Researcher: The target is FMN-dependent NADH:quinone oxidoreductase 2 from Mesoplasma florum.

Target sequence: MKKVLVINSSVSQLNNSDSLAMSNMFIEEYKKMNPNDEIINLDLNETKMSQKTLTRNNIAEYFNQEDSFDFIEQLKSVDKIVLNFSMVNWGIPAILKNYIDHITIANLTFTYKGSTDGNAIGLLSNIQDVQILATKGGTGTPNSAFTEYVKNIWEFLGAKVKSEIIINEMMDIPPYAEQSPIENLEKVKEQILKAAKNF

Starting nanobody: QVQLQESGGGLVQPGGSLRLSCAASGFDFDDLSMSWVRQAPGEGREWVSSIGADGDSKYYADSVKGRFTIARDNVKNTLYLLMDSLKSDDTAVYYCARLTLEGGQITLSWGQGTQVTVSS

Co-folded model of the target and the binder:
């Protein structure tokens, strides 16, 4: 029995989020093939932690049990991650960045202790599969930089990124700008189902 | 060379009290927030309490709030944890911890630890 953490970091309304719709389709297909596996949902929009931004004025209170240590223990207890997000202003959502800041701590999720080449050793190697499911809004924005940042963080922490699927919502092209998340999702359905089967 | 040395642990009965001390050297102690963390056998590390550099801002885990008091002496470079009303659940190795943000990395570093055992 595997534990799969599903991290929802879309800031779009629930009925209008392509990245959440991708995640739902992926997980439904995964569950058909893995009915005994545990699915754990974490919606960053619903946590107090994800709304706290690190500043020079709050370091003493920022890293505490409920905002950092509990989430680190959750990460150490799971086998797989499915992470969805949309591009916001050419980057990742702020709530996802706040999550990353709360859990990326030397000697808890990575360390230099025991390193023979000066490189960090990730402490989350229990996470064997990370699936990134991401969206971007238009054809004029970069395809990869915002998801590469997320991939690099997970790999730095010792997790293995399985694959990434990026939907261009083509919001700058009128027919696509008027389509629902379900309609946009049909373009990548086979890719999502195949990724779920290989997860 | 950064050094943190905890002391003051021991065996105590439920309801008892202990005072932990942590001698710090090798860094500007009065510039940094400090914390206590603990680890019981077979469990992950648990955050217990933090104190700001000036000693005025103090934060506690819900499990110890009202029973433990964190304090610091910036003249002696010493961090304290005053533990009252101890319970068996408080049995753990207690670590004095230093939290830094240097070179873009958040680091939690701790000393050797001191054993606290609460048993009847």
């Amino acid at each position: 029995m595997k534990k799969v953490l599903v991290i929802n970091s879309s800031v779009s309304q629930l009925n209008n989020s392509d990245s959440l719709a991708m995640s739902n389709m992926f997980i439904e297909e995964y569950k058909k093939m893995n009915p005994n596996d545990e699915i754990i949902n974490l919606d960053l929009n619903e946590t107090k932690m994800s709304q706290k931004t690190l500043t020079r004025n709050n370091i003493a209170e920022y890293f505490n049990q409920e905002d950092s240590f509990d989430f680190i223990e959750q990460l150490k207890s799971v086998d797989k991650i499915v992470l969805n997000f949309s591009m916001v202003n050419w980057g990742i959502p702020a709530i996802l960045k706040n999550y990353i800041d709360h859990i990326t701590i030397a000697n808890l999720t990575f360390t230099y202790k025991g390193s023979t080449d000066g490189n960090a050793i990730g402490l989350l190697s229990n996470i064997q599969d990370v699936q990134i499911l991401a969206t971007k809004g238009g054809t004029g924005t970069p395809n990869s930089a915002f998801t590469e940042y997320v991939k690099n963080i997970w790999e730095f922490l010792g997790a293995k990124v399985k694959s990434e699927i990026i939907i261009n919502e083509m919001m700058d092209i009128p027919p696509y700008a008027e389509q629902s998340p379900i309609e946009n999702l049909e373009k990548v359905k086979e890719q999502i189902l195949k990724a779920a089967k290989n997860f | 060379q950064v050094q943190l040395q905890e002391s003051g642990g021991g065996l105590v009965q439920p309801g008892g009290s202990l005072r932990l001390s942590c001698a710090a050297s090798g860094f500007d102690f009065d510039d940094l927030s400090m914390s206590w963390v603990r680890q019981a056998p077979g469990e992950g590390r648990e955050w217990v309490s933090s104190i700001g550099a000036d000693g005025d801002s103090k934060y506690y885990a819900d499990s110890v709030k009202g029973r433990f008091t964190i304090a610091r002496d910036n003249v002696k470079n010493t961090l304290y944890l005053l533990m009252d009303s101890l319970k068996s659940d408080d049995t753990a190795v207690y670590y004095c911890a230093r939290l830094t943000l240097e070179g873009g990395q958040i680091t939690l570093s701790w000393g050797q630890g001191t054993q606290v055992t609460v048993s009847s």

Modeller: Every structure and outcome here comes from computed predictions of the interface, not from measurement.

Researcher: Binder S33, in CDR1, rests against target A60. Does S33->V leave predicted binding unchanged?

Modeller: No, predicted binding goes up, and this variant becomes the parent for further swaps. Valine keeps target A60 and adds I59, probably because its methyl groups suit these nonpolar helix residues better than a hydroxyl does.

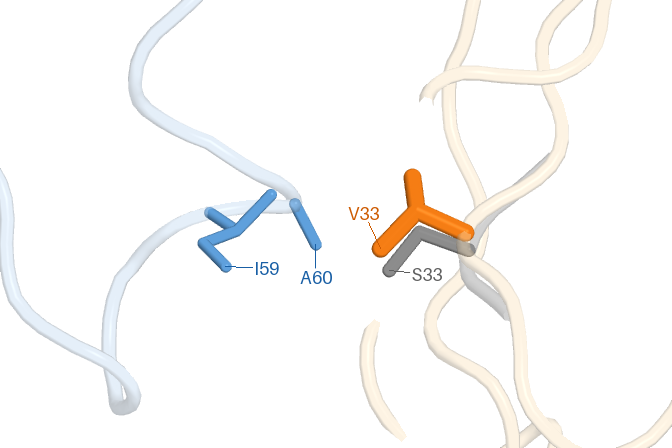
S33->V beside target I59 and A60, with the old side chain gray, the new one orange and the target residues blue. The close-ups each come from a single predicted structure, whose polar contacts are dashed; the discussion ignores those that don't recur across predictions.

Researcher: Binder Y59 touches target A60 and E61, hydrogen-bonding to E61. In CDR3, Q105 touches target F110 and hydrogen-bonds to Y112, while I106 meets target F63 and I105 and pairs backbones with A106. Do Y59->N, Q105->L and I106->Y make the modelled binder less effective?

Modeller: Yes, it is predicted to be far less effective, so the parent stays. No reliable binding arrangement emerges. Lost side-chain hydrogen bonds or crowding by the new tyrosine could each contribute.

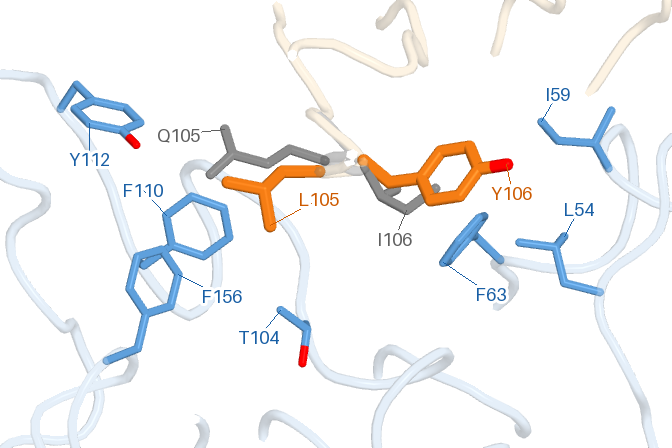
I106->Y and Q105->L near target F63, F110 and Y112.

Researcher: Assume we introduce D56->K at a CDR2 position with no lasting target contact. Is binding predicted to drop?

Modeller: No, it is predicted to stay about level, and we keep the parent. Lysine finds no stable partner either, which may be why the charge reversal matters little. Elsewhere, binder E46 gains target Q65 and binder V33 loses target I59.

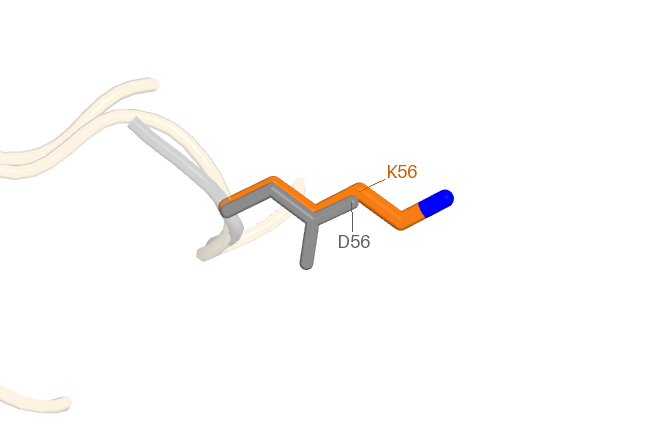
D56->K, with no target residue near enough to show.

Researcher: Binder I106 lies against target F63 and I105. Does I106->P alone leave predicted binding unchanged?

Modeller: No, predicted binding goes down, so the parent stands. Proline keeps target F63 and the backbone bond to A106 but loses I105. Binder V33, Q105 and L108 also lose some packing, although L101 gains some. The compact ring may fill this spot less well.

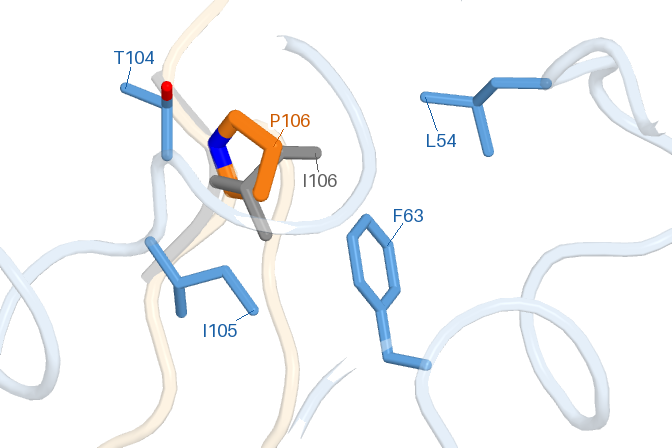
I106->P among target L54, F63, T104 and I105.

Researcher: Binder G103 has no regular partner, Q105 meets target F110 and Y112, and binder I106 meets target F63 and I105. Do G103->R, Q105->F and I106->P render the modelled binder less effective?

Modeller: No, it is predicted to be slightly more effective, and all three carry forward. Phenylalanine touches target F110 and F156, proline holds target F63 and the backbone bond, and arginine stays unengaged. Since proline alone hurt, its companions apparently compensate, perhaps through aromatic packing, but neither is isolated.

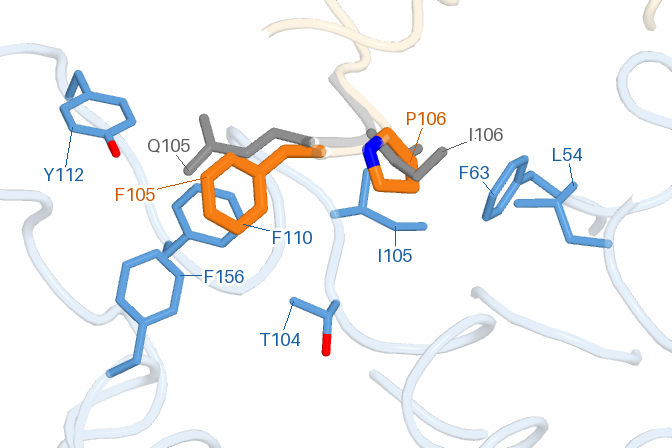
I106->P and Q105->F near target F63, F110 and F156.

Researcher: Binder A53 and S57 lack stable contacts, and L101 only grazes target I59. Assuming A53->P, S57->K and L101->F, is binding predicted to drop?

Modeller: No, it is predicted to hold roughly level, so none is kept. Phenylalanine covers target L54 and I59, and lysine brushes target N57. Binder R103, F105 and P106 gain target Y112, T104 and I105, respectively. These added contacts don't explain the flat result.

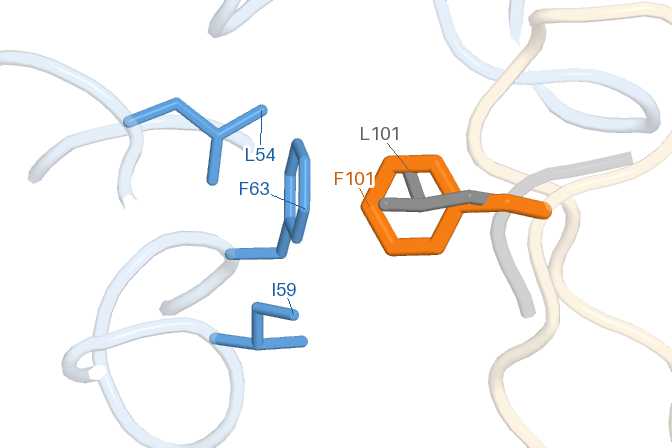
L101->F beside target L54, I59 and F63.

Researcher: Binder F105 touches target F110 and F156, binder P106 touches target F63, and binder D28 has no settled contact. Do D28->T, F105->P and P106->W leave predicted binding unchanged?

Modeller: No, predicted binding falls sharply, and the parent remains. There is no dependable placement to read contacts from. Proline removes an aromatic ring and restricts the backbone, while tryptophan adds bulk, so either might disrupt CDR3.

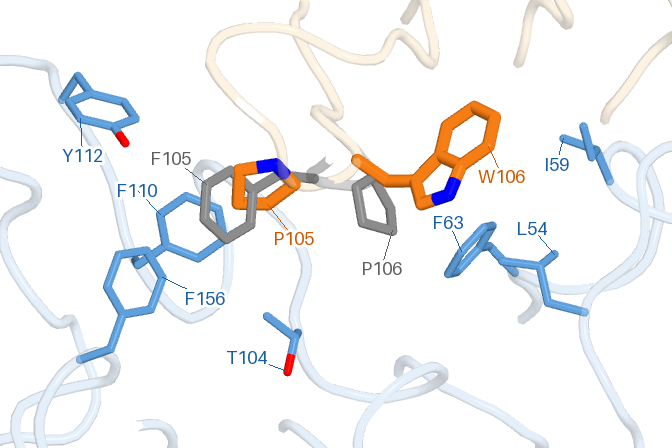
P106->W and F105->P near target F63, F110 and F156.

Researcher: Binder L108 makes backbone hydrogen bonds with target A106 and N107. Does L108->K make the modelled binder less effective?

Modeller: Yes, far less effective in the prediction, so the swap is dropped. The binder no longer docks convincingly. Lysine could make the same backbone bonds, which points to its side chain. In the starting design the leucine lies against target F69 and L108, a greasy setting where burying a charge is probably costly.

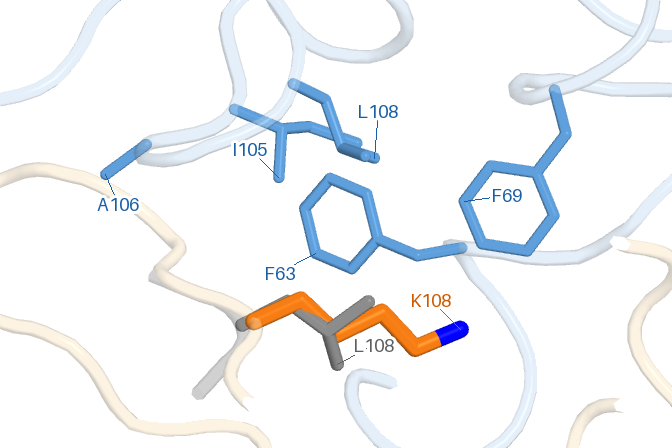
Binder L108->K among target F69, I105, A106 and L108.

Researcher: Binder T107 sits against target A106. Suppose we make T107->M. Is binding expected to drop?

Modeller: Yes, it is expected to drop, so threonine stays. Methionine still touches target A106, but binder F105 trades target F156 for A106 and Y112, and binder L101 gains target I59. Replacing a short, branched side chain with a long, flexible one may shift the loop unfavorably.

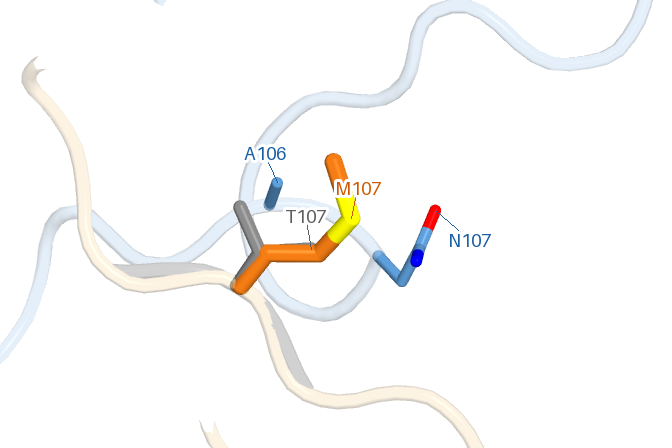
T107->M beside target A106 and N107.

Researcher: Binder V33 contacts target I59 and A60, binder F105 contacts target F110 and F156, and binder P106 contacts target F63. Is predicted binding unchanged by V33->S, F105->H and P106->W?

Modeller: No, predicted binding decreases, and the parent is retained. Serine loses target I59, while histidine keeps both aromatic partners. Tryptophan reaches target L54, I59 and F63 with the backbone bond intact, and binder R103 gains target Y112. So tryptophan can fit here. Undoing the helpful valine plausibly contributes to the loss, as may the more polar histidine.

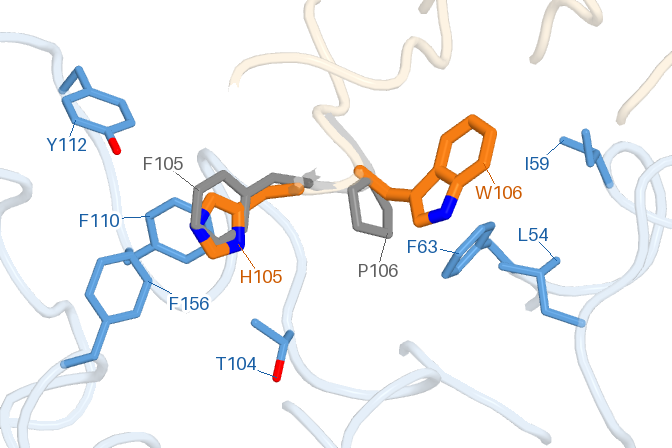
P106->W and F105->H near target L54, I59, F63, F110 and F156.

Researcher: Binder S57 and K58 have no consistent contacts, and L101 skims target I59. Do S57->K, K58->T and L101->F render the modelled binder less effective?

Modeller: No, it is predicted to be more effective and becomes the parent. Phenylalanine settles against target L54 and I59, binder R103 gains target Y112, and neither CDR2 swap forms a lasting contact. A larger ring covering that hydrophobic patch is a plausible cause, though it is not isolated.

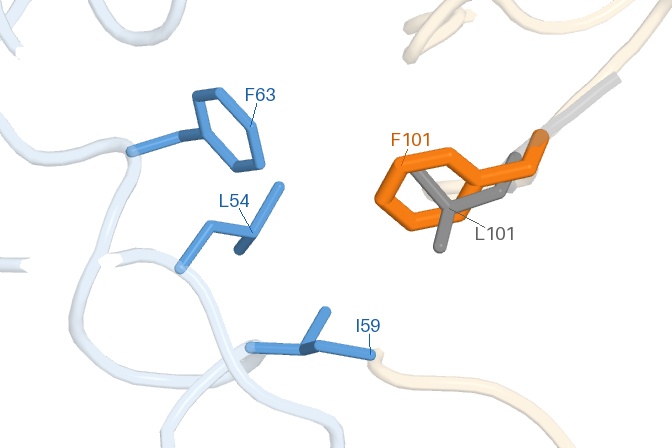
L101->F with target L54, I59 and F63.

Researcher: Binder T58 has no stable partner. Assume we revert it with T58->K. Is binding predicted to drop?

Modeller: No, it is predicted to stay about level, and the parent keeps threonine. Lysine is also unengaged, though binder L108 gains target I105. The preceding gain therefore probably comes from S57->K, L101->F or both. That pair brought no benefit alongside A53->P, suggesting that this proline offset it.

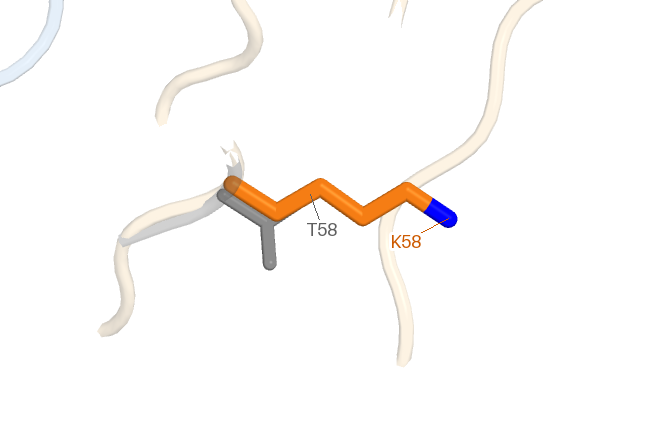
T58->K, with no target residue close enough to draw.

Researcher: Binder R103 touches target Y112, binder F105 touches target F110 and F156, and binder K57 has no firm contact. Do K57->S, R103->G and F105->H leave predicted binding unchanged?

Modeller: No, predicted binding goes down, so the parent holds. Glycine loses target Y112, serine stays unengaged, histidine retains both partners, and binder F101 gains target F63. Both histidine variants fare worse, consistent with this patch preferring a less polar ring, but both include other swaps.

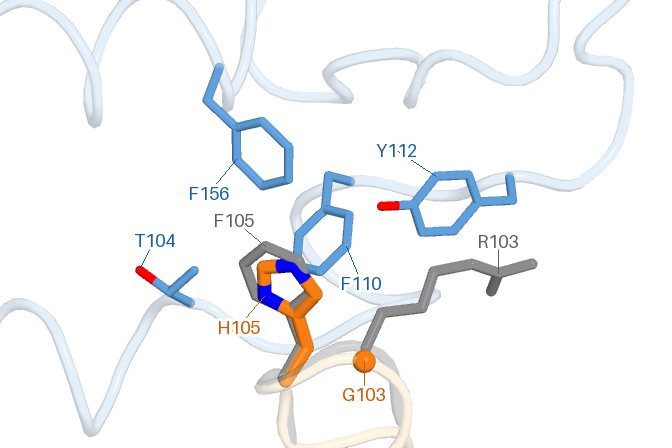
F105->H and R103->G near target F110, Y112 and F156.

Researcher: Binder G52 brushes target A60, binder L99 rests on target I59 and F63, and binder F105 meets target F110 and F156. Do G52->I, L99->F and F105->M make the modelled binder less effective?

Modeller: Yes, it is predicted to be much less effective, and none is adopted. Isoleucine still only grazes target A60, phenylalanine keeps target F63 but loses I59, and methionine touches target F110, Y112 and F156. Binder V33 also loses target I59, and binder R103 loses target Y112. Extra bulk at binder position 52 or 99 may displace the binder from the target's I59 helix.

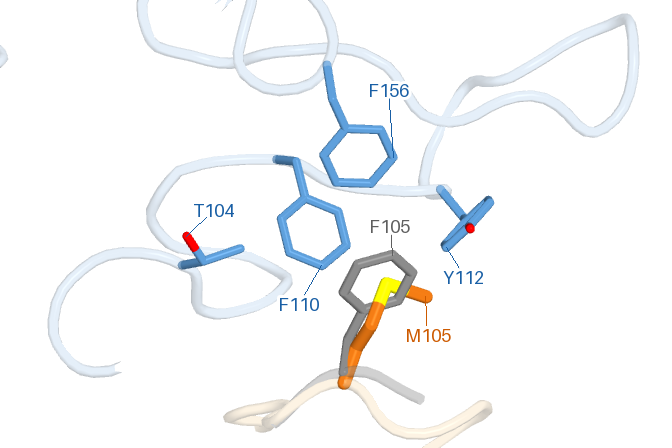
F105->M among target T104, F110, Y112 and F156.

Researcher: Binder L32 has no persistent contact, while R103 and P106 touch target Y112 and F63, respectively. With L32->V, R103->G and P106->I, is binding predicted to drop?

Modeller: No, it is predicted to remain about level, so the parent is unchanged. Isoleucine regains target I105, while valine and glycine are unengaged. Binder F105 picks up target Y112 and binder L108 meets target L108, but binder V33 and F101 lose target I59, and F101 also loses target L54. Gains and losses may cancel.

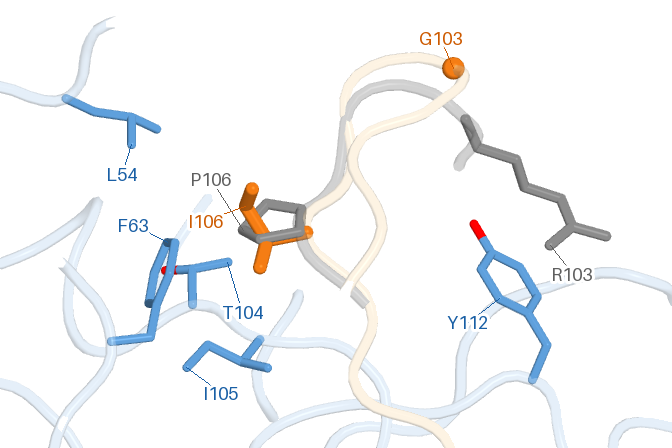
P106->I and R103->G near target F63, I105 and Y112.

Researcher: Binder S50 skims target A60, binder L99 contacts target I59 and F63, and binder T107 contacts target A106. Do S50->H, L99->D and T107->F leave predicted binding unchanged?

Modeller: No, predicted binding drops steeply, and the parent stays. The placement is too uncertain to assign contacts. Aspartate would bring charge to a hydrophobic patch and the two rings could crowd their neighbors, but these effects can't be separated.

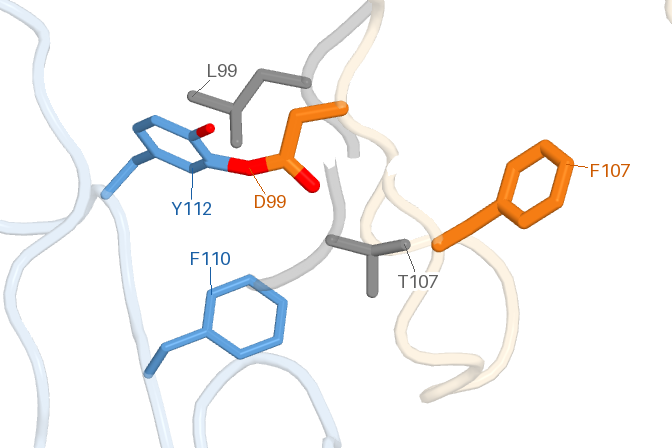
L99->D and T107->F with target F110 and Y112, the old binder overlaid on the new pose.

Researcher: Which design is best overall?

Modeller: The one carrying S33->V, S57->K, K58->T, L101->F, G103->R, Q105->F and I106->P. It is predicted to bind far better than the start, with a confidently modelled interface.

Final sequence: QVQLQESGGGLVQPGGSLRLSCAASGFDFDDLVMSWVRQAPGEGREWVSSIGADGDKTYYADSVKGRFTIARDNVKNTLYLLMDSLKSDDTAVYYCARLTFERGFPTLSWGQGTQVTVSS

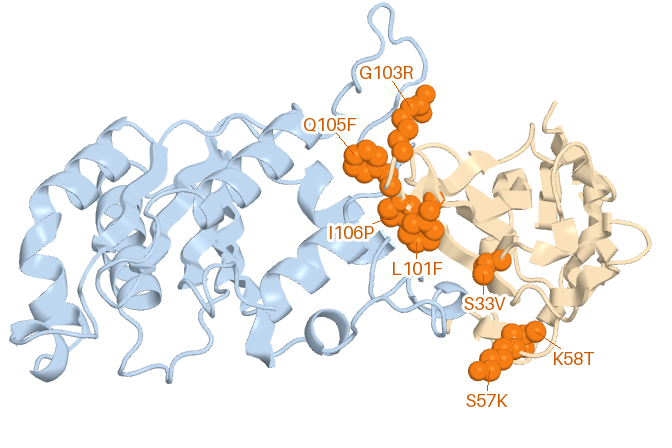
The whole final complex, with the target pale blue, the binder pale orange and side chains that differ from the start as orange spheres.

Researcher: What does this target want from a binder?

Modeller: The predictions favor nonpolar side chains of the right size over target L54, I59, A60 and F63. On the binder, that means valine at 33, which has single-swap support, and probably leucine at 99 and phenylalanine at 101. Phenylalanine at binder 105 appears to suit target F110 and F156.

The favored designs also keep backbone bonds from binder 106 and 108 to target A106, with isoleucine or proline at 106 depending on its neighbors, threonine at 107 and leucine at 108. Binder Y59 hydrogen-bonds to target E61. Framework V37 and W47 cover target F69, and framework W110 covers target N107 and L108, though no swap probes those three.

The predictions disfavor lysine at binder 108 and methionine at 107. Combined swaps argue, less certainly, against charge or extra bulk at 99 and histidine or proline at 105. Added contacts alone are not enough: the predictions favor extending the hydrophobic packing while preserving the fit of CDR3.